Redesigning a minibinder against a halobacterial STAS domain protein

The binder covered a mostly helical surface on a STAS domain-containing protein from Halobacteria. Methionines and leucines formed a nonpolar patch there, bordered by acidic, basic and other polar side chains. The binder, a 67-residue minibinder, faced it with its first and third helices.

The target sequence: MNDDTHLSLMRVGENMIASLPPHPSDSTIDELQERVLTRLNQTDAERINGVILDVESVQTVDSFFARTIVETAKMVELMGVRPVLVGISPPIAITATELGFDLGNIDTALNTDTALDMLSDDIQ

The starting binder: QQPSKETRRRIFRELLRIALKYRDSGGSEEEAEAALEEIFDEEGLSPSERSEMLRLALRFLRRRRRR

The two are predicted to dock like this:
């Protein structure tokens, strides 16, 4: 039974998975970015190697959402953490181009299991 | 040449700490921007890298949440 509106941020091993509900409000989208980056910036005792930004469930995509997700991925990368985008839609890809991102440098995956596998191969 | 990934990470972490500090304390945007710009004066970042990092860090400063 879906309650609809839960932002999810969970730790799996050395990675973090951030997920959005199907119809996130602008404030929920902003909260996701702030919580992810704040956690990365202030967690000296925790090691976070990768961040999965899971937007596969999102059904409502506008320019604010797409811009914020792409910027979050870039900020995660700048923090020295590997971002993986799950569920990328064409509007998100277009926004990355408009922001001057090279999406070829940001990993994408079909689902979170694949994303976790990609992150575990990092040092091998 | 270009600074290492570790140097870029350190710089962006510091930018974020300063931006969040000024936002949480209610400090002036001008003071925060000046403090952020001083970090670049000590590092070997290209102008485009500086602009990108500054823009991203200032995003947190300009959010209009209750904080």
């Amino acid at each position: 039974m879906n309650d609809d509106t839960h932002l999810s941020l969970m730790r799996v091993g050395e990675n973090m998975i951030a997920s959005l509900p199907p119809h996130p409000s602008d404030s929920t989208i902003d909260e996701l970015q702030e919580r992810v980056l704040t956690r990365l910036n202030q967690t000296d005792a925790e090691r976070i190697n990768g961040v999965i930004l899971d937007v596969e469930s999102v059904q409502t995509v506008d320019s604010f959402f797409a811009r914020t997700i792409v910027e979050t991925a870039k900020m995660v990368e700048l923090m020295g953490v590997r971002p993986v985008l799950v569920g990328i839609s064409p509007p998100i890809a277009i926004t990355a181009t408009e922001l001057g991102f090279d999406l070829g440098n940001i990993d994408t995956a079909l689902n979170t299991d694949t994303a976790l596998d990609m992150l575990s191969d990092d040092i091998q | 040449q270009q600074p290492s990934k570790e140097t870029r990470r350190r710089i962006f972490r510091e930018l974020l700490r300063i931006a969040l500090k000024y936002r949480d304390s209610g400090g002036s945007e001008e003071e925060a921007e000046a403090a952020l710009e001083e970090i670049f004066d000590e590092e070997g970042l290209s102008p485009s890298e500086r602009s990108e990092m500054l823009r991203l860090a200032l995003r947190f400063l300009r959010r209009r949440r209750r904080r």

Every structure and outcome here came from computational prediction, with nothing measured at the bench. Each design was made from the best one so far, called the template, and compared with it.

The first design, R8L+R65S, was expected to be a weaker binder than the start, which remained the template. Binder Arg8 had sat near the like-charged target Lys74, while Arg65 had no steady contact. Removing a repulsion might seem helpful, but the new design could not be placed confidently on the target, and the old contacts did not explain why.

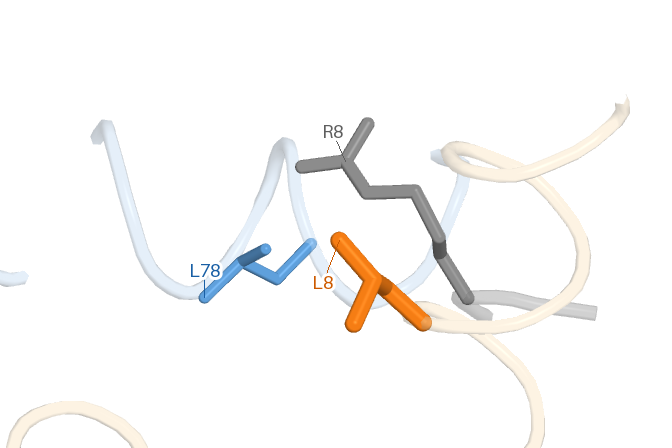
R8L near target Leu78, with the old side chain in gray, the new one in orange and target residues in blue. Each close-up shows one of several predicted models, with close polar atoms joined by dashes; some don't hold up in repeat predictions, and the text doesn't count them.

R9V+R17G was expected to be a much stronger binder and became the template. In the first helix, Val9 lay against target Met79 and Gly80 as arginine had, and position 17 still only grazed target Asn41. Binder Leu20 gained contact with Asn41. A compact nonpolar residue may have suited the methionine better, though the two substitutions were not separated.

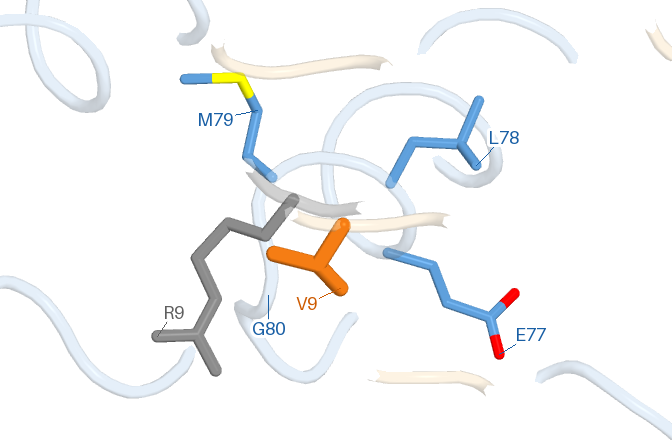
R9V beside target Leu78, Met79 and Gly80.

With R13W+L20Q, a much weaker binder was expected, and both were dropped. Binder Arg13 had rested on target Met79 and hydrogen-bonded to its backbone, despite the nearby positive charge of target Arg47. Binder Leu20 had leaned on Asn41. No reliable pose emerged, perhaps because tryptophan could not reproduce arginine's flexible reach to the backbone.

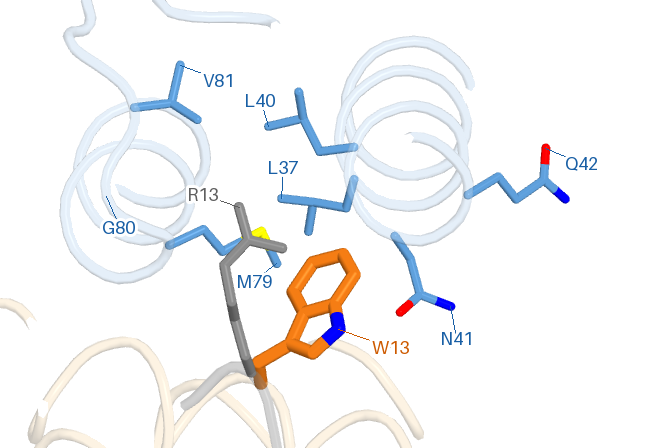
R13W among target Leu40, Asn41, Met79 and Val81.

L16I+I39V gave a new template, expected to bind more strongly. Binder Leu16 had touched target Asn41 and Met79, whereas Ile16 touched Leu37 and Met79. Isoleucine branches closer to the backbone, which may have fitted this nonpolar spot better. Position 39, in the second helix, had no steady target contact, but an indirect contribution remained possible.

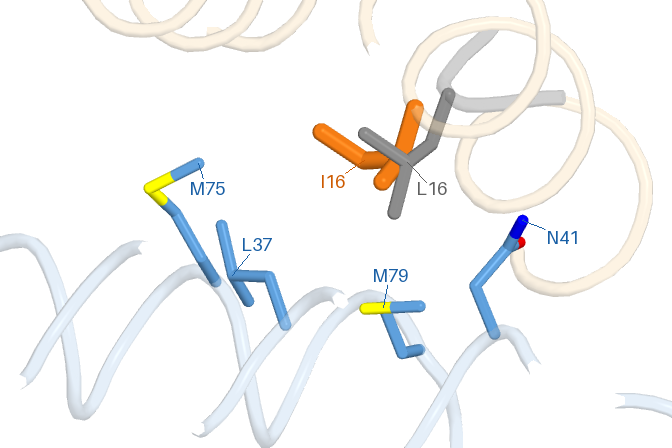
L16I with target Leu37, Asn41, Met75 and Met79.

F12Y alone was expected to make a much weaker binder and was discarded. Binder Tyr12 met the same target residues as phenylalanine: Met75, Leu78 and Met79. However, binder Met53 lost Leu78 and binder Phe60 lost Met75. The added hydroxyl probably fitted poorly in these nonpolar surroundings and disturbed the neighboring packing.

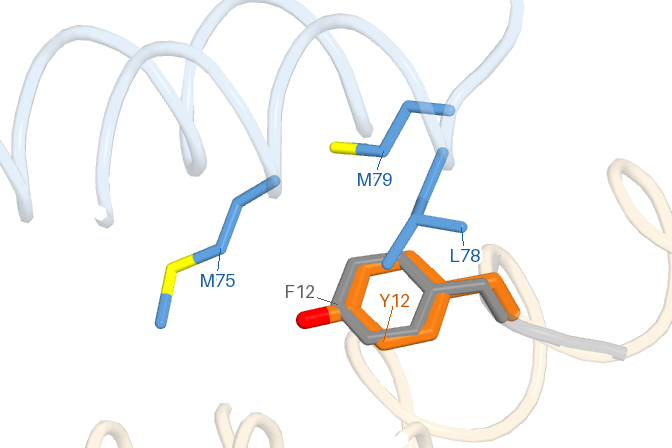
F12Y against target Met75, Leu78 and Met79.

Next came R64L+R67Q, expected to be a stronger binder and carried forward. Neither arginine, near the binder's C-terminus, had held a steady contact. Leu64 now lay against target Glu34, and Gln67 hydrogen-bonded to Glu34 and the backbone of target Asp30. Binder Arg63 gained contact with target Thr68, while binder Arg59 stopped packing against Glu71. Engaging the acidic edge plausibly drove the gain.

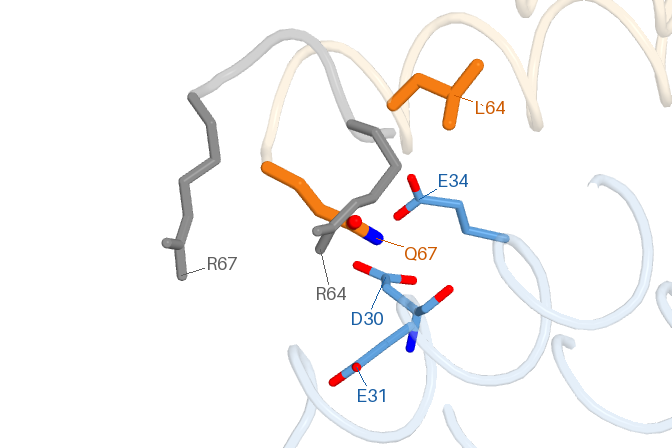
R67Q and R64L near target Asp30, Glu31 and Glu34, with the old binder laid onto the new pose.

R13V+L64Y was expected to be a far weaker binder, so the template stood. Binder Arg13 had been hydrogen-bonding to the backbones of target Leu40 and Met79, which a valine side chain cannot do, and Leu64 had covered Glu34. The prediction again settled on no trustworthy pose. Both replacements of Arg13 pointed to its importance, although each came with another substitution.

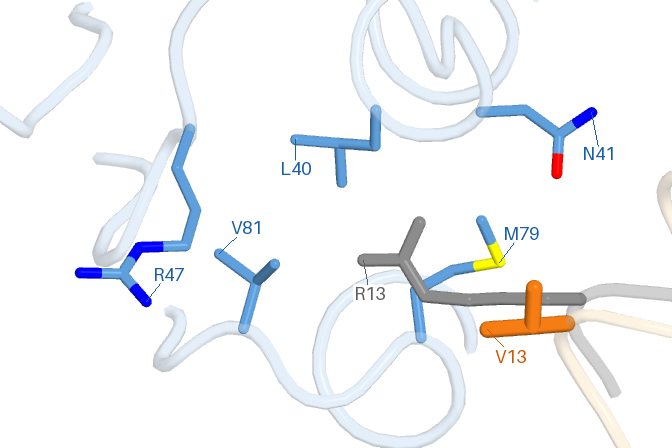
R13V near target Leu40, Asn41, Arg47 and Met79.

For I16L+R23Y, the expectation was a much weaker binder, and neither substitution was kept. Binder Ile16 had spanned target Leu37, Asn41 and Met79, but leucine retained only Met79. Tyr23 gave up arginine's salt bridge to target Glu34. Binder Phe60 also lost Gln33 and Glu34, and Arg63 lost Thr68. A new salt bridge from binder Arg55 to target Glu71 apparently could not compensate.

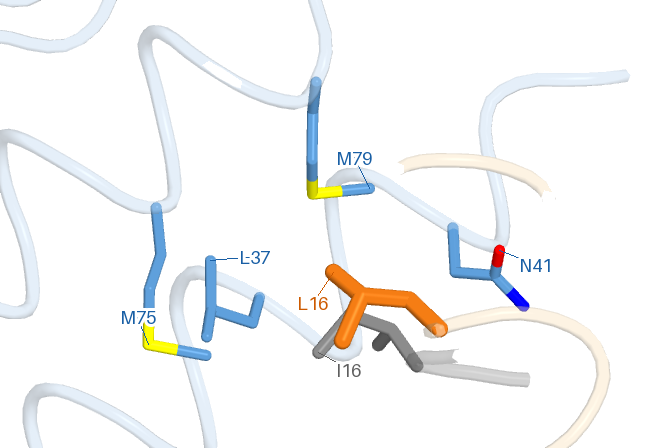
I16L with target Leu37, Asn41, Met75 and Met79.

E52Q+F60Y, both in the third helix, was expected to be a weaker binder and was set aside. Neutral Gln52 lost the salt bridge to target Lys74. Tyr60 kept target Glu34, Leu37 and Met75 and added hydrogen bonds to Thr38, but left Gln33, while binder Ile16 lost Leu37. The new hydrogen bonds may have been worth less than the lost charge pairing and packing.

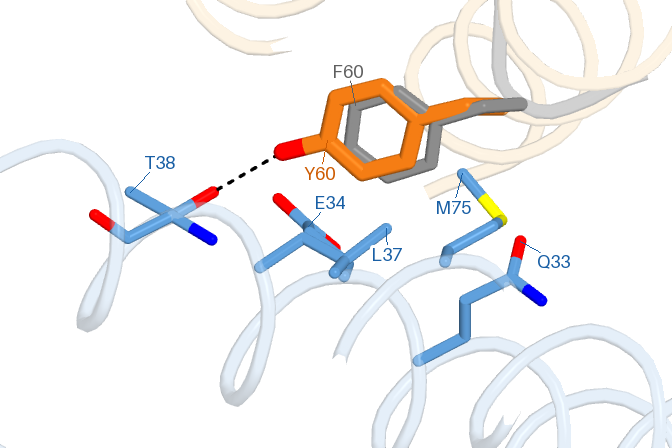
F60Y among target Gln33, Glu34, Leu37, Thr38 and Met75.

K5R+Y22H+E38A was expected to bind about as well as the template, which stayed. None of these binder positions had steadily touched the target. Afterward, Arg5 brushed target Gly80 and binder Leu20 reached Thr38, changes that seemed too peripheral to matter.

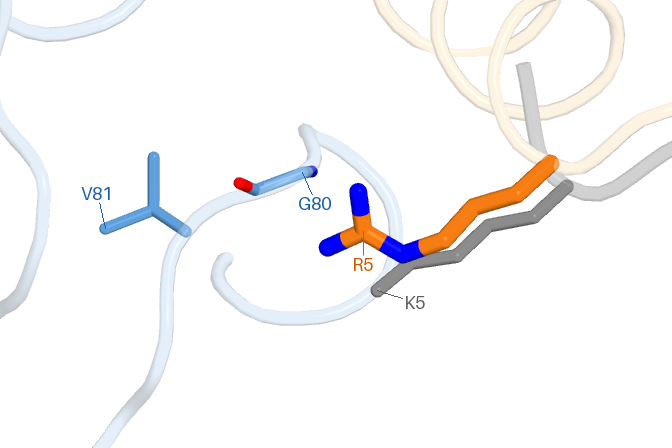
K5R near target Gly80 and Val81.

The single substitution L36M was expected to yield a stronger binder and entered the template. Neither leucine nor methionine at this second-helix position made steady contact with the target, so the contacts offered no explanation. An effect on the binder's own packing was one possibility.

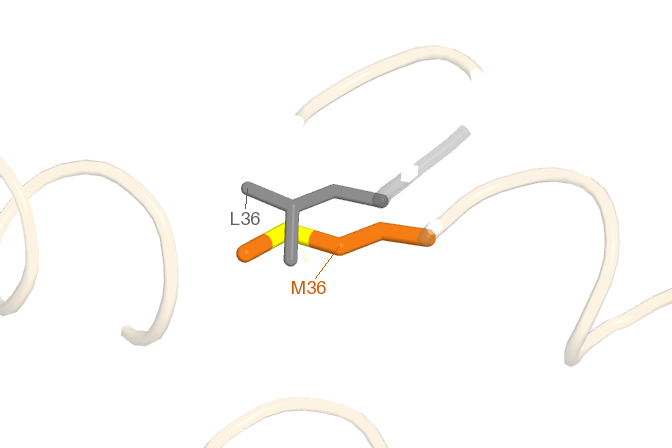
L36M, with no target residue close enough to be drawn.

A weaker binder was expected from F12I+Q67R, and it went no further. Binder Ile12 kept target Leu78 and Met79 but lost Met75, as did binder Phe60. Binder Arg67 held none of glutamine's contacts with Asp30 and Glu34. Ile16 picked up Met75 and Arg13 gained a backbone hydrogen bond with Asn41, seemingly too little in return. Either substitution could have been responsible.

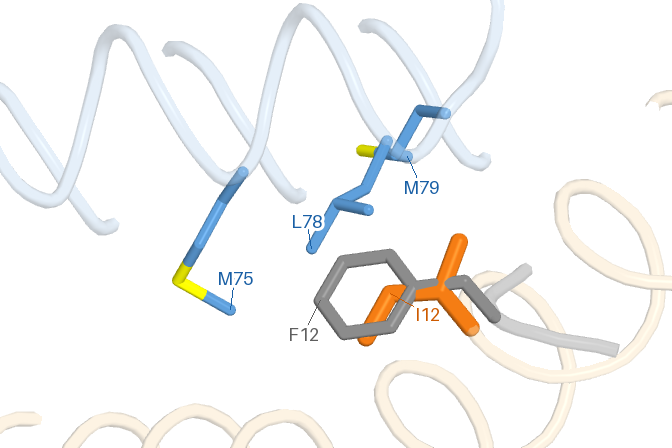
F12I against target Met75, Leu78 and Met79.

F60E+L64F was expected to be a much weaker binder and was not adopted. Binder Phe60 had covered target Gln33, Glu34, Leu37 and Met75. Glutamate kept only the packing against Leu37 and put a negative charge beside Glu34, a likely source of the decline. Binder Phe64 still touched Glu34. Elsewhere, binder Arg59 gained Asp30 and Gln33, and Leu20 gained Asn41, while Arg63 lost Thr68.

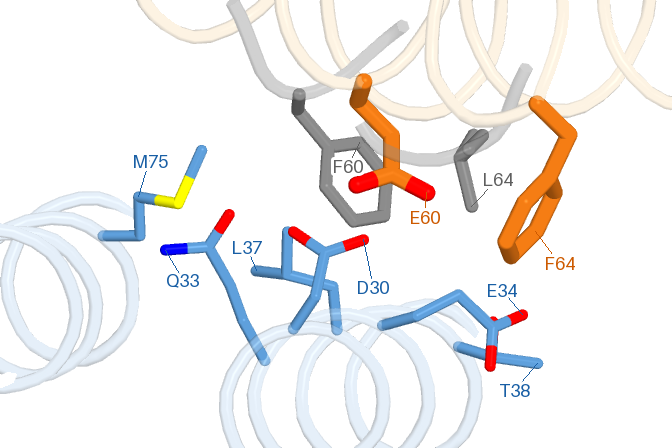
F60E and L64F near target Asp30, Gln33, Glu34, Leu37 and Met75.

L61F left the expected binding essentially unchanged, and the template kept leucine. Neither side chain steadily touched the target. Binder Leu20 gained target Thr38 while Phe60 lost Met75, shifts that may have been minor or offsetting.

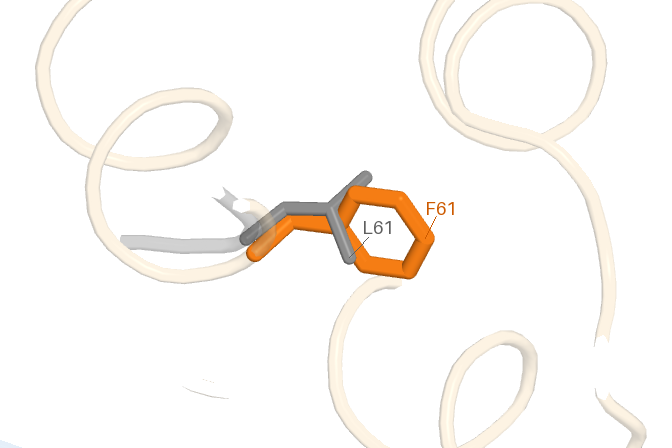
L61F, with no target residue within drawing range.

M53R+R59D+R63A was expected to be a stronger binder and became the template. Binder Arg53 settled against target Leu78, which methionine had only skimmed. Asp59 traded a salt bridge with target Glu71 for a like-charge encounter, and Ala63 gave up salt bridges to Asp30 and Glu71 and a hydrogen bond to Thr68. Both removed arginines had been near target Arg67, so relieved repulsion may have helped, but the contacts did not fully explain the gain.

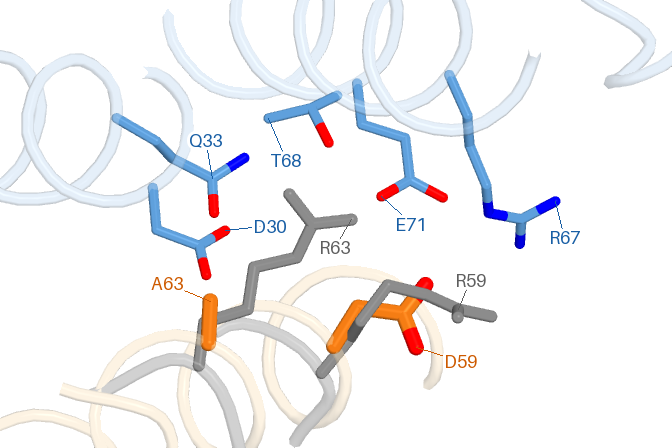
R63A and R59D near target Asp30, Gln33, Arg67, Thr68 and Glu71.

V9Y+L64R was expected to be a weaker binder, leaving the template in place. Binder Tyr9 added target Leu78 to valine's contacts, but Arg64 barely reached Glu34, where leucine had packed. Binder Arg66 lost its salt bridge to Asp30 and Ile16 exchanged Asn41 for Leu37, while Glu52 paired with Lys74 and Arg13 gained a backbone hydrogen bond with Asn41. Looser packing at position 64 or excess bulk at position 9 could have been the cost.

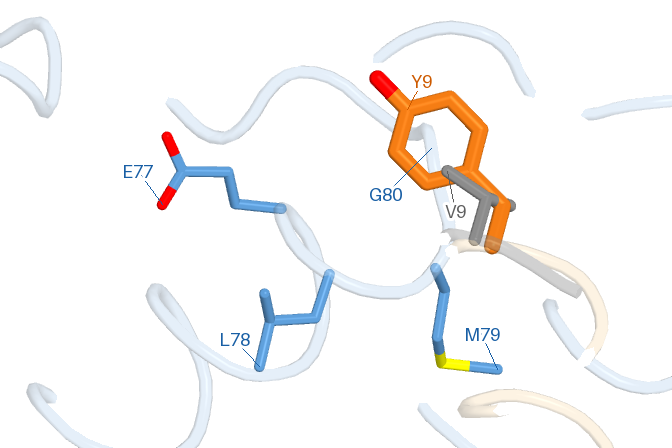
V9Y beside target Leu78, Met79 and Gly80.

L56F was expected to be neither a stronger nor a weaker binder, and leucine stayed. Binder Leu56 had rested on target Glu71 and Met75, and phenylalanine extended this to Lys74, Leu78 and Phe101. The site appeared to have room for a ring without rewarding it.

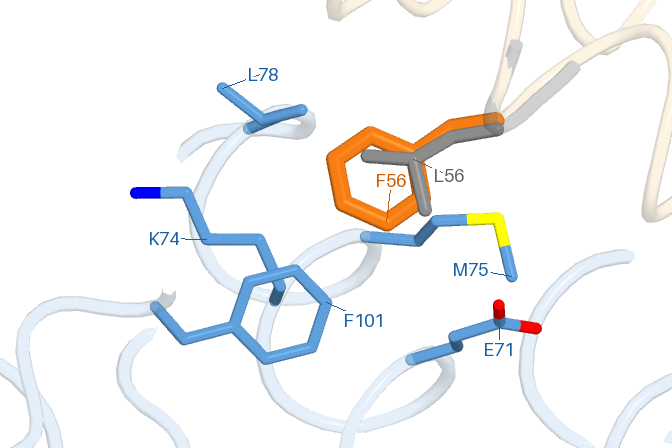
L56F among target Glu71, Lys74, Met75, Leu78 and Phe101.

The best design overall was therefore the template that M53R+R59D+R63A produced, which also carried R9V+R17G, L16I+I39V, R64L+R67Q and L36M. Its predicted interface was confident, and it was expected to be a much stronger binder than the start.

Its sequence: QQPSKETRVRIFRELIGIALKYRDSGGSEEEAEAAMEEVFDEEGLSPSERSERLRLALDFLRALRRQ

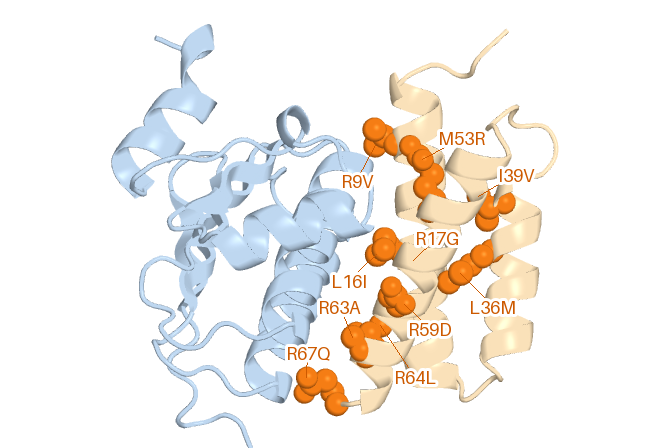
The whole final complex, with the target in pale blue, the binder in pale orange and side chains that differ from the start as orange spheres.

On this target, the predictions favored nonpolar cover for Leu37, Met75, Leu78 and Met79. The clearest preference was at binder position 12, for phenylalanine over tyrosine. Compact Val9, branched Ile16 and aromatic Phe60 were favored too, though only in designs with several substitutions. Position 56 accepted leucine or phenylalanine, and Arg53 lay along Leu78.

Around that patch, the favored designs kept binder Arg13 reaching the backbones of target Leu40 and Met79, Arg23 paired with Glu34, and Leu64 and Gln67 against the acidic edge at Glu34 and Asp30. The predictions argued against a hydroxyl at position 12 and, less directly, against a negative charge at position 60 or the loss of Arg13. Extra contacts alone were no assurance of stronger predicted binding.